# A nanobody against a YdhG-like domain from Ekhidna

An isoleucine near the end of the target's C-terminal helix stood out in this binding site, with side chains from two of the starting nanobody's loops gathered around it. The target was a YdhG-like domain-containing protein from Ekhidna, and the site took in that helix and a neighbouring stretch of short helix and loop. All structures here were modelled, and all outcomes were computed from those models rather than measured.

Target sequence: MSTIQHFILGLDGQQKAIVSYLHHMMLEYDLIGKIRFKIPMYFQKSWVCYLNPIKNDGIELAFLNGYQLSNEQGILQAKNRKMVAGIDIFHVNEIPETAVREIINEALILDQIAKTKN

Starting nanobody: EVQLVESGGGLVQAGGSLRLSCAASGFTVSSYEMYWYRQAPGKQRVVVAGISRRGSTRYSNSVKGRFTISRDNAKNTVYLQMNSLKPEDTAVYYCARISKRGGVTIYHWGQGTQVTVSS

Here is the predicted structure of the unmutated complex.
């Protein structure tokens, strides 16, 4: 059982449902999930995004270099953070899956471009 | 003044090819990471390709193997070669430059060029 699966087993209610759903989605991408700072974080060439429990049984999906993302979907919030931007999710049925997948794809392309050498 | 002008769009049958051009002025294209985005009818703009300052390229899964981003530094122009076109590629295609100004990330967009792929 992975360390992220252990993290999920320790959750209840909507937080468990949201993290389970988003973790399954992350597995569709070339991302490596690990527990860092007591939360699930996902890595390609650098750390791309993380799942952070928040108040009122919610989860923030946050992008470490969110400032580089276009936010064409209009759902990312910086919350006065210089680099990080994310979306707060309070019910698994409210996950904006199409928008989230578009943002993940953008984040992966931008991450690869900065890390590529000749 | 930064300007990006896309051209080369048009109507093409499925399986066909088009080459888009993005003529840049007010900056040197090789000094920036450059991107192609597209916006299908009723959808948001999404990235399809990027090229780094050093010339490395990346593609979205939906276009990988069919599209090629490139540039000609002498002409200060970025290209998108689109092969094996599908109706799902129908969109307005935008060239983009990303820069920072006072800690704020700024996207510079061109006007876009329409690509329509008929079945």
């Amino acid at each position: 059982m992975s360390t992220i699966q252990h993290f999920i087993l320790g959750l209840d209610g909507q937080q468990k449902a949201i993290v389970s759903y988003l973790h399954h989605m992350m597995l569709e991408y070339d991302l490596i999930g690990k527990i860092r700072f007591k939360i699930p974080m996902y890595f390609q060439k650098s750390w791309v995004c993380y799942l952070n429990p928040i108040k009122n049984d919610g989860i923030e999906l946050a992008f470490l270099n969110g400032y580089q993302l276009s936010n064409e979907q209009g759902i990312l919030q910086a919350k006065n953070r210089k680099m990080v931007a994310g979306i707060d999710i309070f019910h698994v049925n409210e996950i904006p899956e199409t928008a989230v997948r578009e943002i993940i794809n953008e984040a992966l392309i931008l991450d690869q471009i900065a890390k590529t050498k000749n | 003044e930064v300007q990006l002008v896309e051209s080369g769009g048009g109507l093409v049958q499925a399986g066909g090819s088009l080459r888009l051009s993005c003529a840049a002025s007010g900056f040197t294209v090789s000094s920036y990471e450059m991107y192609w985005y597209r916006q299908a009818p009723g959808k948001q703009r999404v990235v399809v390709a990027g090229i780094s300052r050093r010339g490395s390229t990346r593609y979205s899964n939906s276009v990988k193997g069919r599209f090629t981003i490139s540039r000609d530094n002498a002409k200060n122009t970025v290209y998108l070669q689109m092969n094996s076109l599908k109706p799902e590629d129908t969109a307005v295609y935008y060239c983009a430059r990303i820069s920072k100004r006072g800690g704020v990330t700024i996207y510079h967009w061109g006007q876009g060029t329409q690509v329509t792929v008929s079945s």

Residues were numbered sequentially along each chain, not by an antibody scheme. At the start, binder Y35 lay against target I109, L110 and I113, while binder E33, S52 and R58 also met I113. In the binder's framework, Y37 hydrogen-bonded to target E106 and R45 formed a salt bridge with target E72. CDR3 ran along target Y67 to S70. Each variant carried one replacement and was compared with the current lead, the best design up to that point.

## CDR1 and CDR2 on the C-terminal helix

Replacing R with S at position 58, in CDR2, made the nanobody more likely to bind, by the model. The arginine had hydrogen-bonded to target Q112 and rested against Q112 and I113. Serine gave up that bond but still touched both residues and added target I109. A short side chain probably sat more comfortably against the helix, enough to outweigh the lost bond. This variant became the current lead.

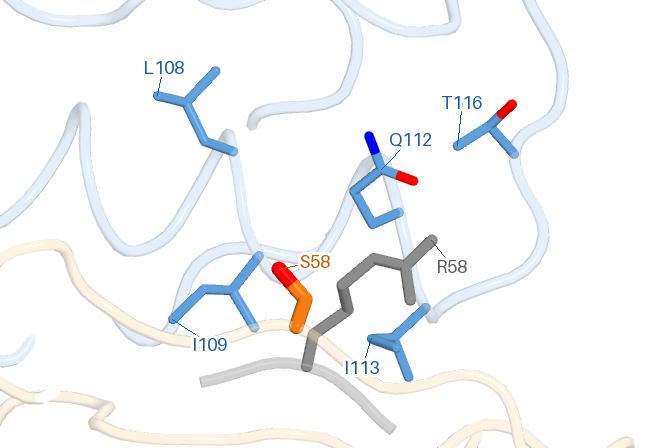
R to S at binder position 58, with the old side chain in gray, the new one in orange and target residues, including I109, Q112 and I113, in blue. These views use one predicted model apiece and draw its polar contacts as dashes; the text goes by what most predictions agree on, which may be fewer bonds.

With E to V at position 33, in CDR1, the design was expected to be a far weaker binder. Glutamate had reached target I113 and A114, whereas valine met only I113. An unfavourable approach of binder R53 to target K115, both positive, also disappeared, but that did not rescue the variant. Reach may have mattered more here than hydrophobicity, and E33 was kept.

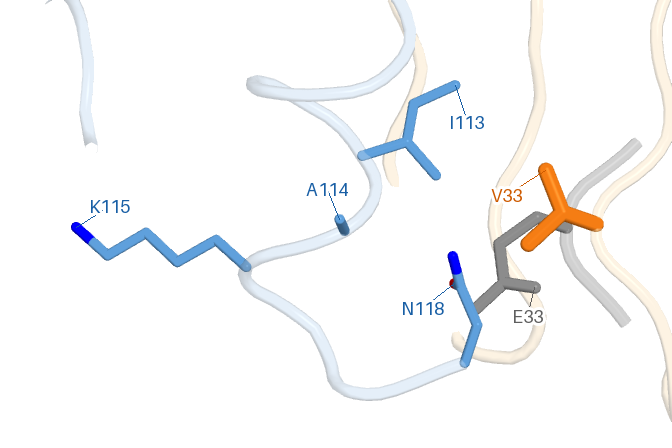
E to V at binder position 33, shown with target I113, A114 and K115.

S to Y at position 58 left the nanobody much less likely to bind, by the model. Serine had fitted against target I109, Q112 and I113, but the tyrosine variant could not be placed reliably on the target. Its contacts were therefore unknown, although a large ring crowding the helix was a plausible cause. The lead retained serine.

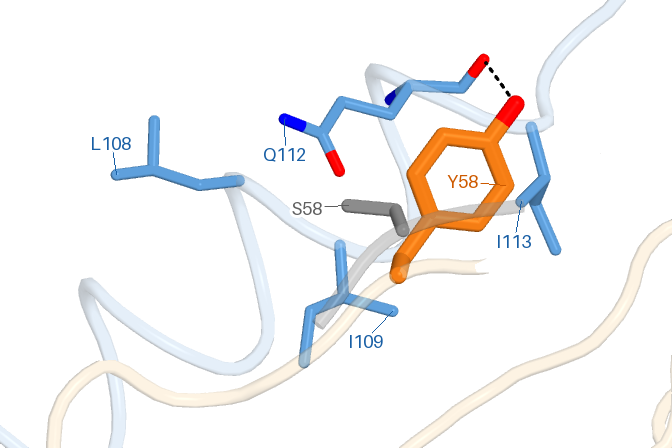
S to Y at binder position 58, shown with target L108, I109, Q112 and I113.

The variant with G to R at position 50, in CDR2, was expected to be a much weaker binder. Glycine had only grazed target I109 and I113, and with arginine the model found no dependable arrangement of the complex. A glycine with little contact can still matter by leaving room. Arginine would presumably have forced bulk and charge against these nonpolar residues, and it was not carried forward.

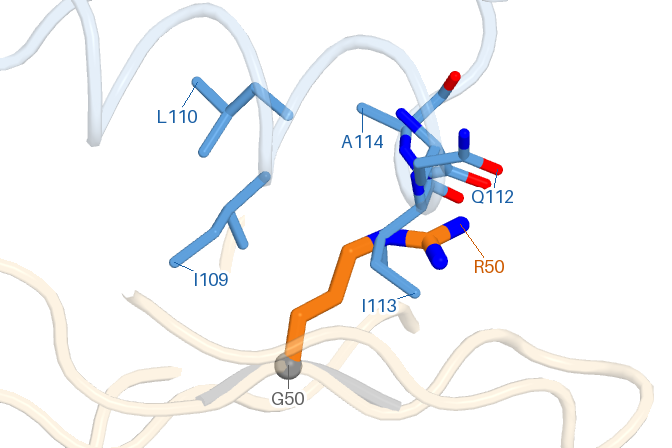
G to R at binder position 50, with the variant overlaid on the lead's pose near target I109, L110 and I113.

S to L at position 56, also in CDR2, left the design about as likely to bind, by the model. Both side chains made only glancing contact with target Q112 and I113. The extra nonpolar surface apparently found little to cover at this edge of the interface, and the lead was unchanged.

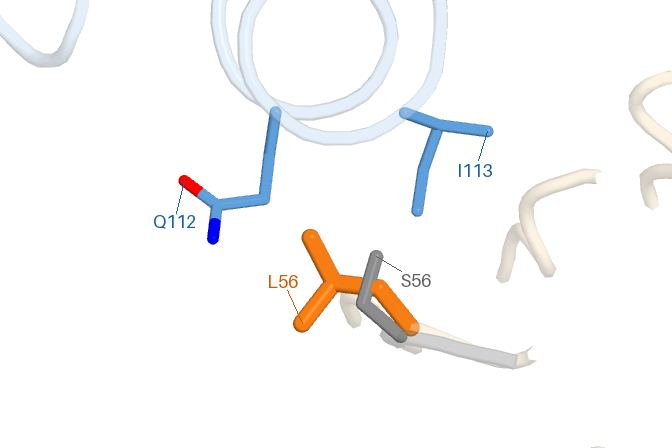
S to L at binder position 56, shown with target Q112 and I113.

## The segment around target Q68 and the adjoining helix

Changing Y to Q at position 107, in CDR3, made binding far less likely, by the model. Tyrosine had hydrogen-bonded to the backbone of target Q68 and S70 while lying against L69 and S70. Glutamine merely brushed S70, and binder T105 also lost its packing against target Q68. Although glutamine can form hydrogen bonds, it seemed to lack the reach and rigid surface needed here. Y107 stayed.

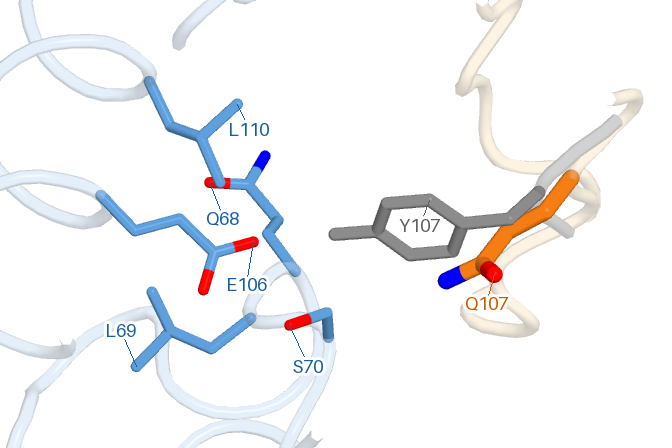
Y to Q at binder position 107, shown with target Q68, L69, S70 and E106.

Back on the helix, S to V at position 58 was expected to give a binder of about equal strength. Valine touched target I109, Q112 and I113, as serine had. Elsewhere, binder R54 gained contact with target K117 and N118, and binder S56 with target T116. In exchange, binder E33 left target A114 and binder K100 left target Y67, while binder R53 no longer lay near the like charge of target K115. A small branched residue evidently fitted, and the surrounding shifts may have cancelled out. The lead kept serine.

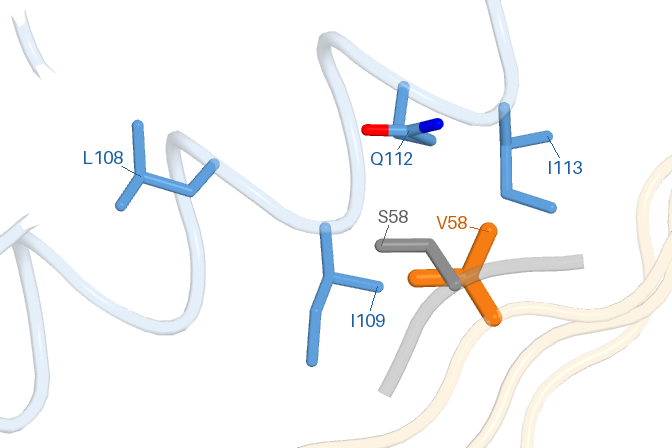
S to V at binder position 58, shown with target I109, Q112 and I113.

By the model, the variant with S to T at position 52, in CDR2, was much less likely to bind. Both residues lay against target I113, so the contacts did not explain the drop. Threonine's added methyl group may have been hard to accommodate, or may have strained the loop. S52 was retained.

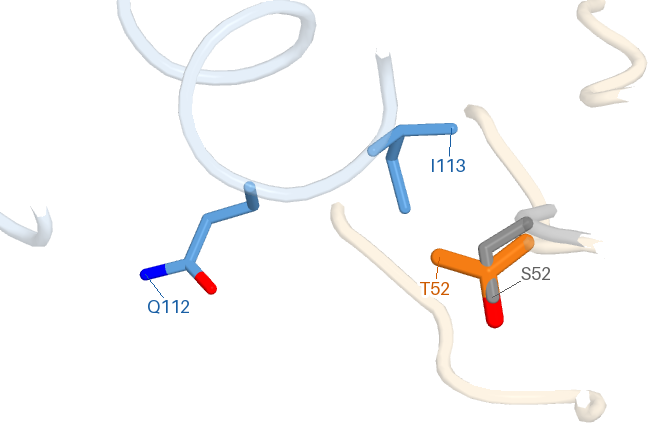
S to T at binder position 52, shown with target Q112 and I113.

I to F at position 98, in CDR3, was expected to give a weaker binder. Isoleucine had only skimmed target L110, and phenylalanine made a fuller contact with target Q68. However, binder Y107 lost its packing against target L69 and its hydrogen bond to the S70 backbone. The new ring seemed to gain its contact at a neighbour's expense, and the replacement was set aside.

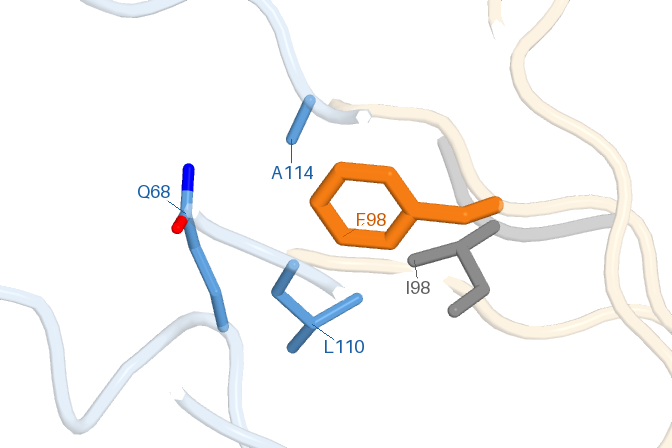
I to F at binder position 98, shown with target Q68, L110 and A114.

## The margin of CDR1 and the length of CDR3

V to F at position 29, in CDR1, made the design more likely to bind, by the model. Neither residue had a lasting contact with the target, although binder S60 now settled against target N105. The effect was presumably indirect. This part of CDR1 often packs into a nanobody's own core, where phenylalanine might have steadied the loop, but the contacts could not establish that. The variant, carrying F29 and S58, became the current lead.

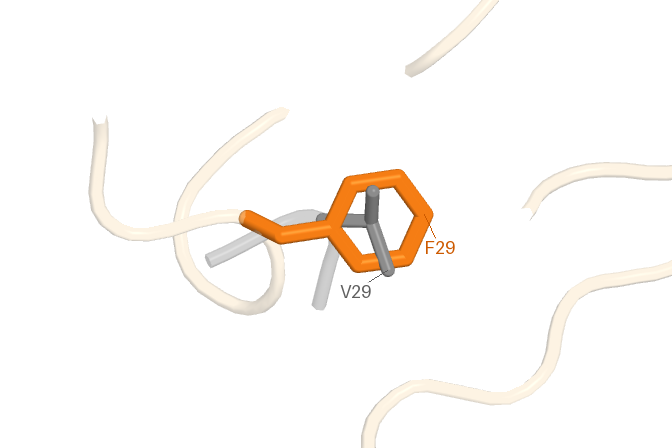
V to F at binder position 29, with no target residue near enough to be drawn.

With T to V at position 105, in CDR3, the nanobody was expected to be a stronger binder. Threonine had hydrogen-bonded to the backbone of target Y67 and touched Q68. Valine, similar in shape but with a methyl group in place of the hydroxyl, packed against both Y67 and Q68, and binder I98 gained contact with target L110. A hydroxyl must shed water to bond at an interface, so nonpolar packing may have been the better exchange here. V105 joined the current lead.

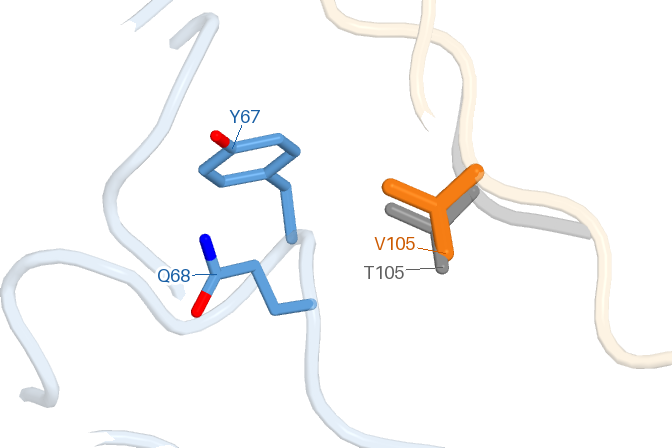
T to V at binder position 105, shown with target Y67 and Q68.

Y to L at position 107 produced a variant far less likely to bind, by the model. In this lead, tyrosine lay along target Q68, L69 and S70 and bonded to the backbone of Q68 and S70. Leucine kept only the packing against S70. A shorter, purely nonpolar side chain apparently could not do the same work, and tyrosine remained.

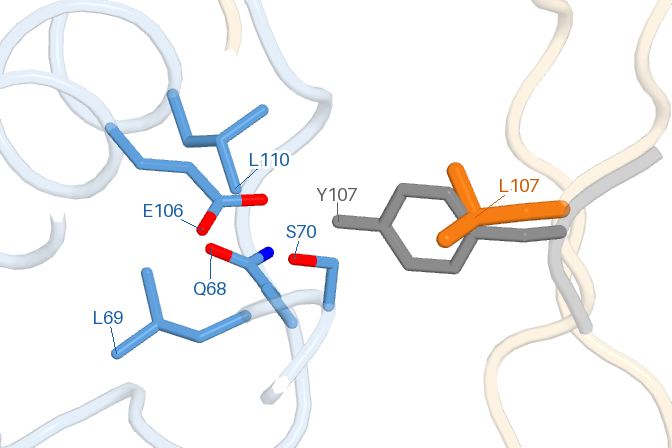
Y to L at binder position 107, shown with target Q68, L69, S70 and L110.

Next door, I to T at position 106 left the expected binding strength about the same. Neither side chain engaged the target consistently, which probably explained the tolerance. Binder E33 lost a hydrogen bond that it made to the backbone of target K115 in this lead, at no evident cost. The lead kept isoleucine.

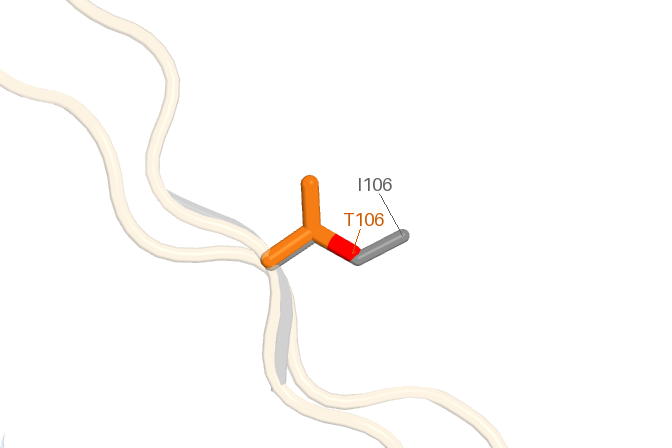
I to T at binder position 106, with no target residue close enough to appear.

The variant with G to M at position 103, in CDR3, was about as likely to bind as the lead, by the model. Glycine had scarcely reached target Y67, whereas methionine lay against Y67, K82 and M83. Meanwhile, binder Y107 lost its packing against target Q68. That loss, or the cost of ordering a flexible side chain, may have offset the added surface. G103 stayed.

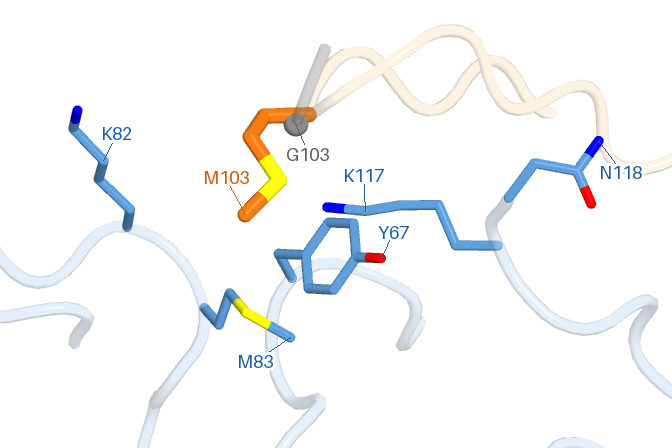
G to M at binder position 103, shown with target Y67, K82 and M83.

## CDR2 along the helix and its tail

Reversing a charge, with R to E at position 53, was expected to make the binder neither clearly stronger nor weaker. Arginine had sat near the like charge of target K115, and glutamate packed against that lysine instead, while binder E33 lost its bond to the K115 backbone. Repulsion between flexible side chains can be well screened by water, so there may have been little to gain. R53 was kept.

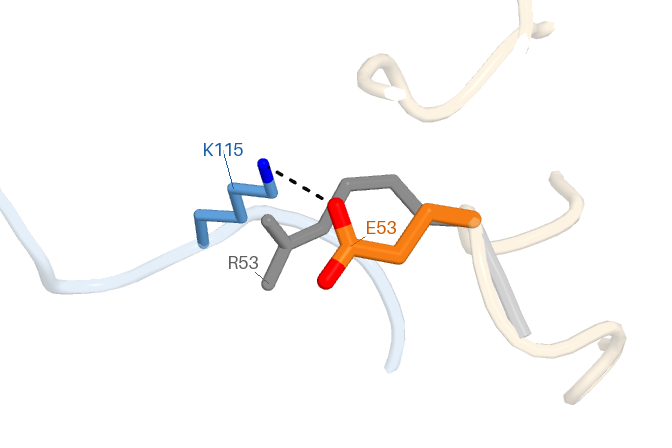
R to E at binder position 53, shown with target K115.

S to L at position 58 made the design much less likely to bind, by the model. In place of serine's fit against target I109, Q112 and I113, no trustworthy binding geometry emerged. Because valine had been tolerated, leucine's greater size was a likelier cause than its nonpolar character. Serine stayed in the lead.

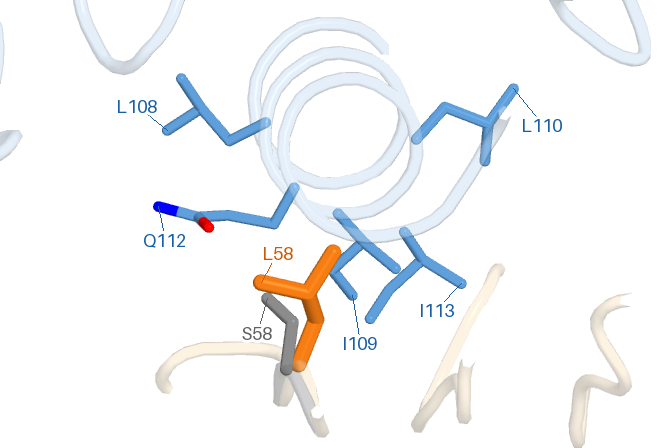
S to L at binder position 58, with the variant overlaid on the lead's pose near target I109, Q112 and I113.

With Y to F at position 59, the nanobody was expected to bind about as strongly as before. Either ring made only slight contact with target I109, and binder R53 gained some packing against target K115. The hydroxyl of this tyrosine appeared to add little to recognition, and the replacement was not taken up.

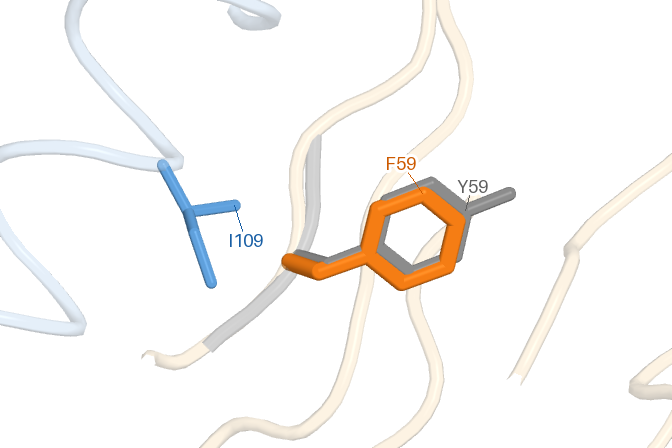
Y to F at binder position 59, shown with target I109.

S to Y at position 58, now in the lead containing F29 and V105, was again expected to give a far weaker binder. This time tyrosine could be placed: it hydrogen-bonded to the target's Q44 and touched target L108 as well as serine's partners, I109, Q112 and I113. Binder Y107 gained a hydrogen bond to target E106, while binder K100 lost contact with target Q68. These richer contacts did not explain the result, which nonetheless agreed with the poor showing of other large residues here. The lead was unchanged.

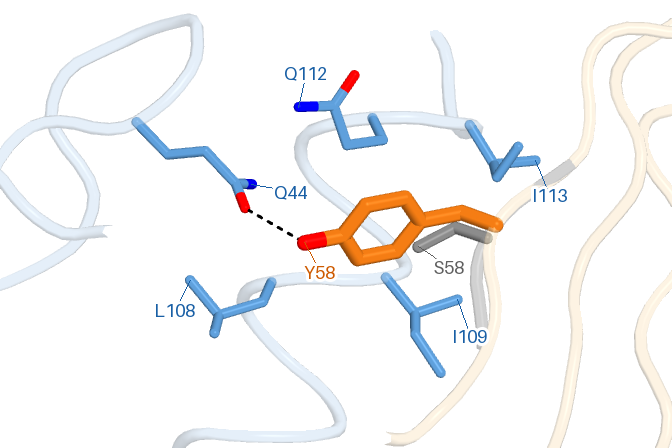
S to Y at binder position 58, shown with target Q44, L108, I109, Q112 and I113.

## The target backbone from Q68 to S70

Y to F at position 107 left the nanobody far less likely to bind, by the model. Phenylalanine still lay against target L69 and S70, but lost the packing against Q68 and the hydrogen bonds to the Q68 and S70 backbone. The two residues differ only by a hydroxyl, which pointed to that group as central to tyrosine's role. The same replacement had been harmless at position 59, where the hydroxyl had no bonding partner on the target. Y107 was retained.

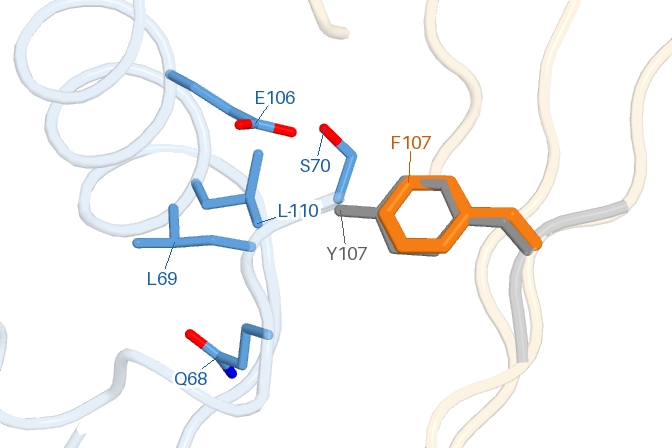
Y to F at binder position 107, shown with target Q68, L69, S70 and E106.

## The interface as a whole

The best design of the series combined R to S at position 58, V to F at position 29 and T to V at position 105. It was expected to be a far stronger binder than the starting nanobody, and its interface was predicted with confidence.

Final sequence: EVQLVESGGGLVQAGGSLRLSCAASGFTFSSYEMYWYRQAPGKQRVVVAGISRRGSTSYSNSVKGRFTISRDNAKNTVYLQMNSLKPEDTAVYYCARISKRGGVVIYHWGQGTQVTVSS

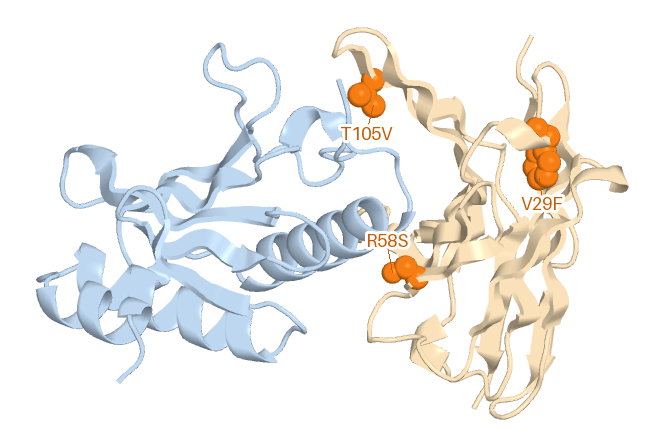
The whole final complex, with the target in pale blue, the binder in pale orange and the side chains that differ from the start as orange spheres.

Against the target's helix, the predictions favoured a close fit around I109 and I113, with small residues in CDR2: glycine at 50, serine at 52, and serine or valine at 58. In CDR1 they preferred glutamate to valine at 33, where it reached target A114, and phenylalanine to valine at 29, probably for indirect support. Binder Y35 on the nonpolar patch, Y37 at target E106 and R45 at target E72 kept their contacts in the final design, although no variant tested their worth.

Along target Y67 to S70, the predictions favoured nonpolar valine at binder position 105 and, above all, tyrosine at 107, which supplied both a ring for packing and a hydroxyl for bonding to the backbone. Positions 53, 56, 59, 103 and 106 each tolerated the replacement tried, without clear gain. The changes to avoid, by the model, were bulky residues at 50 or 58, even the small step to threonine at 52, valine at 33, phenylalanine at 98, and loss of the tyrosine at 107.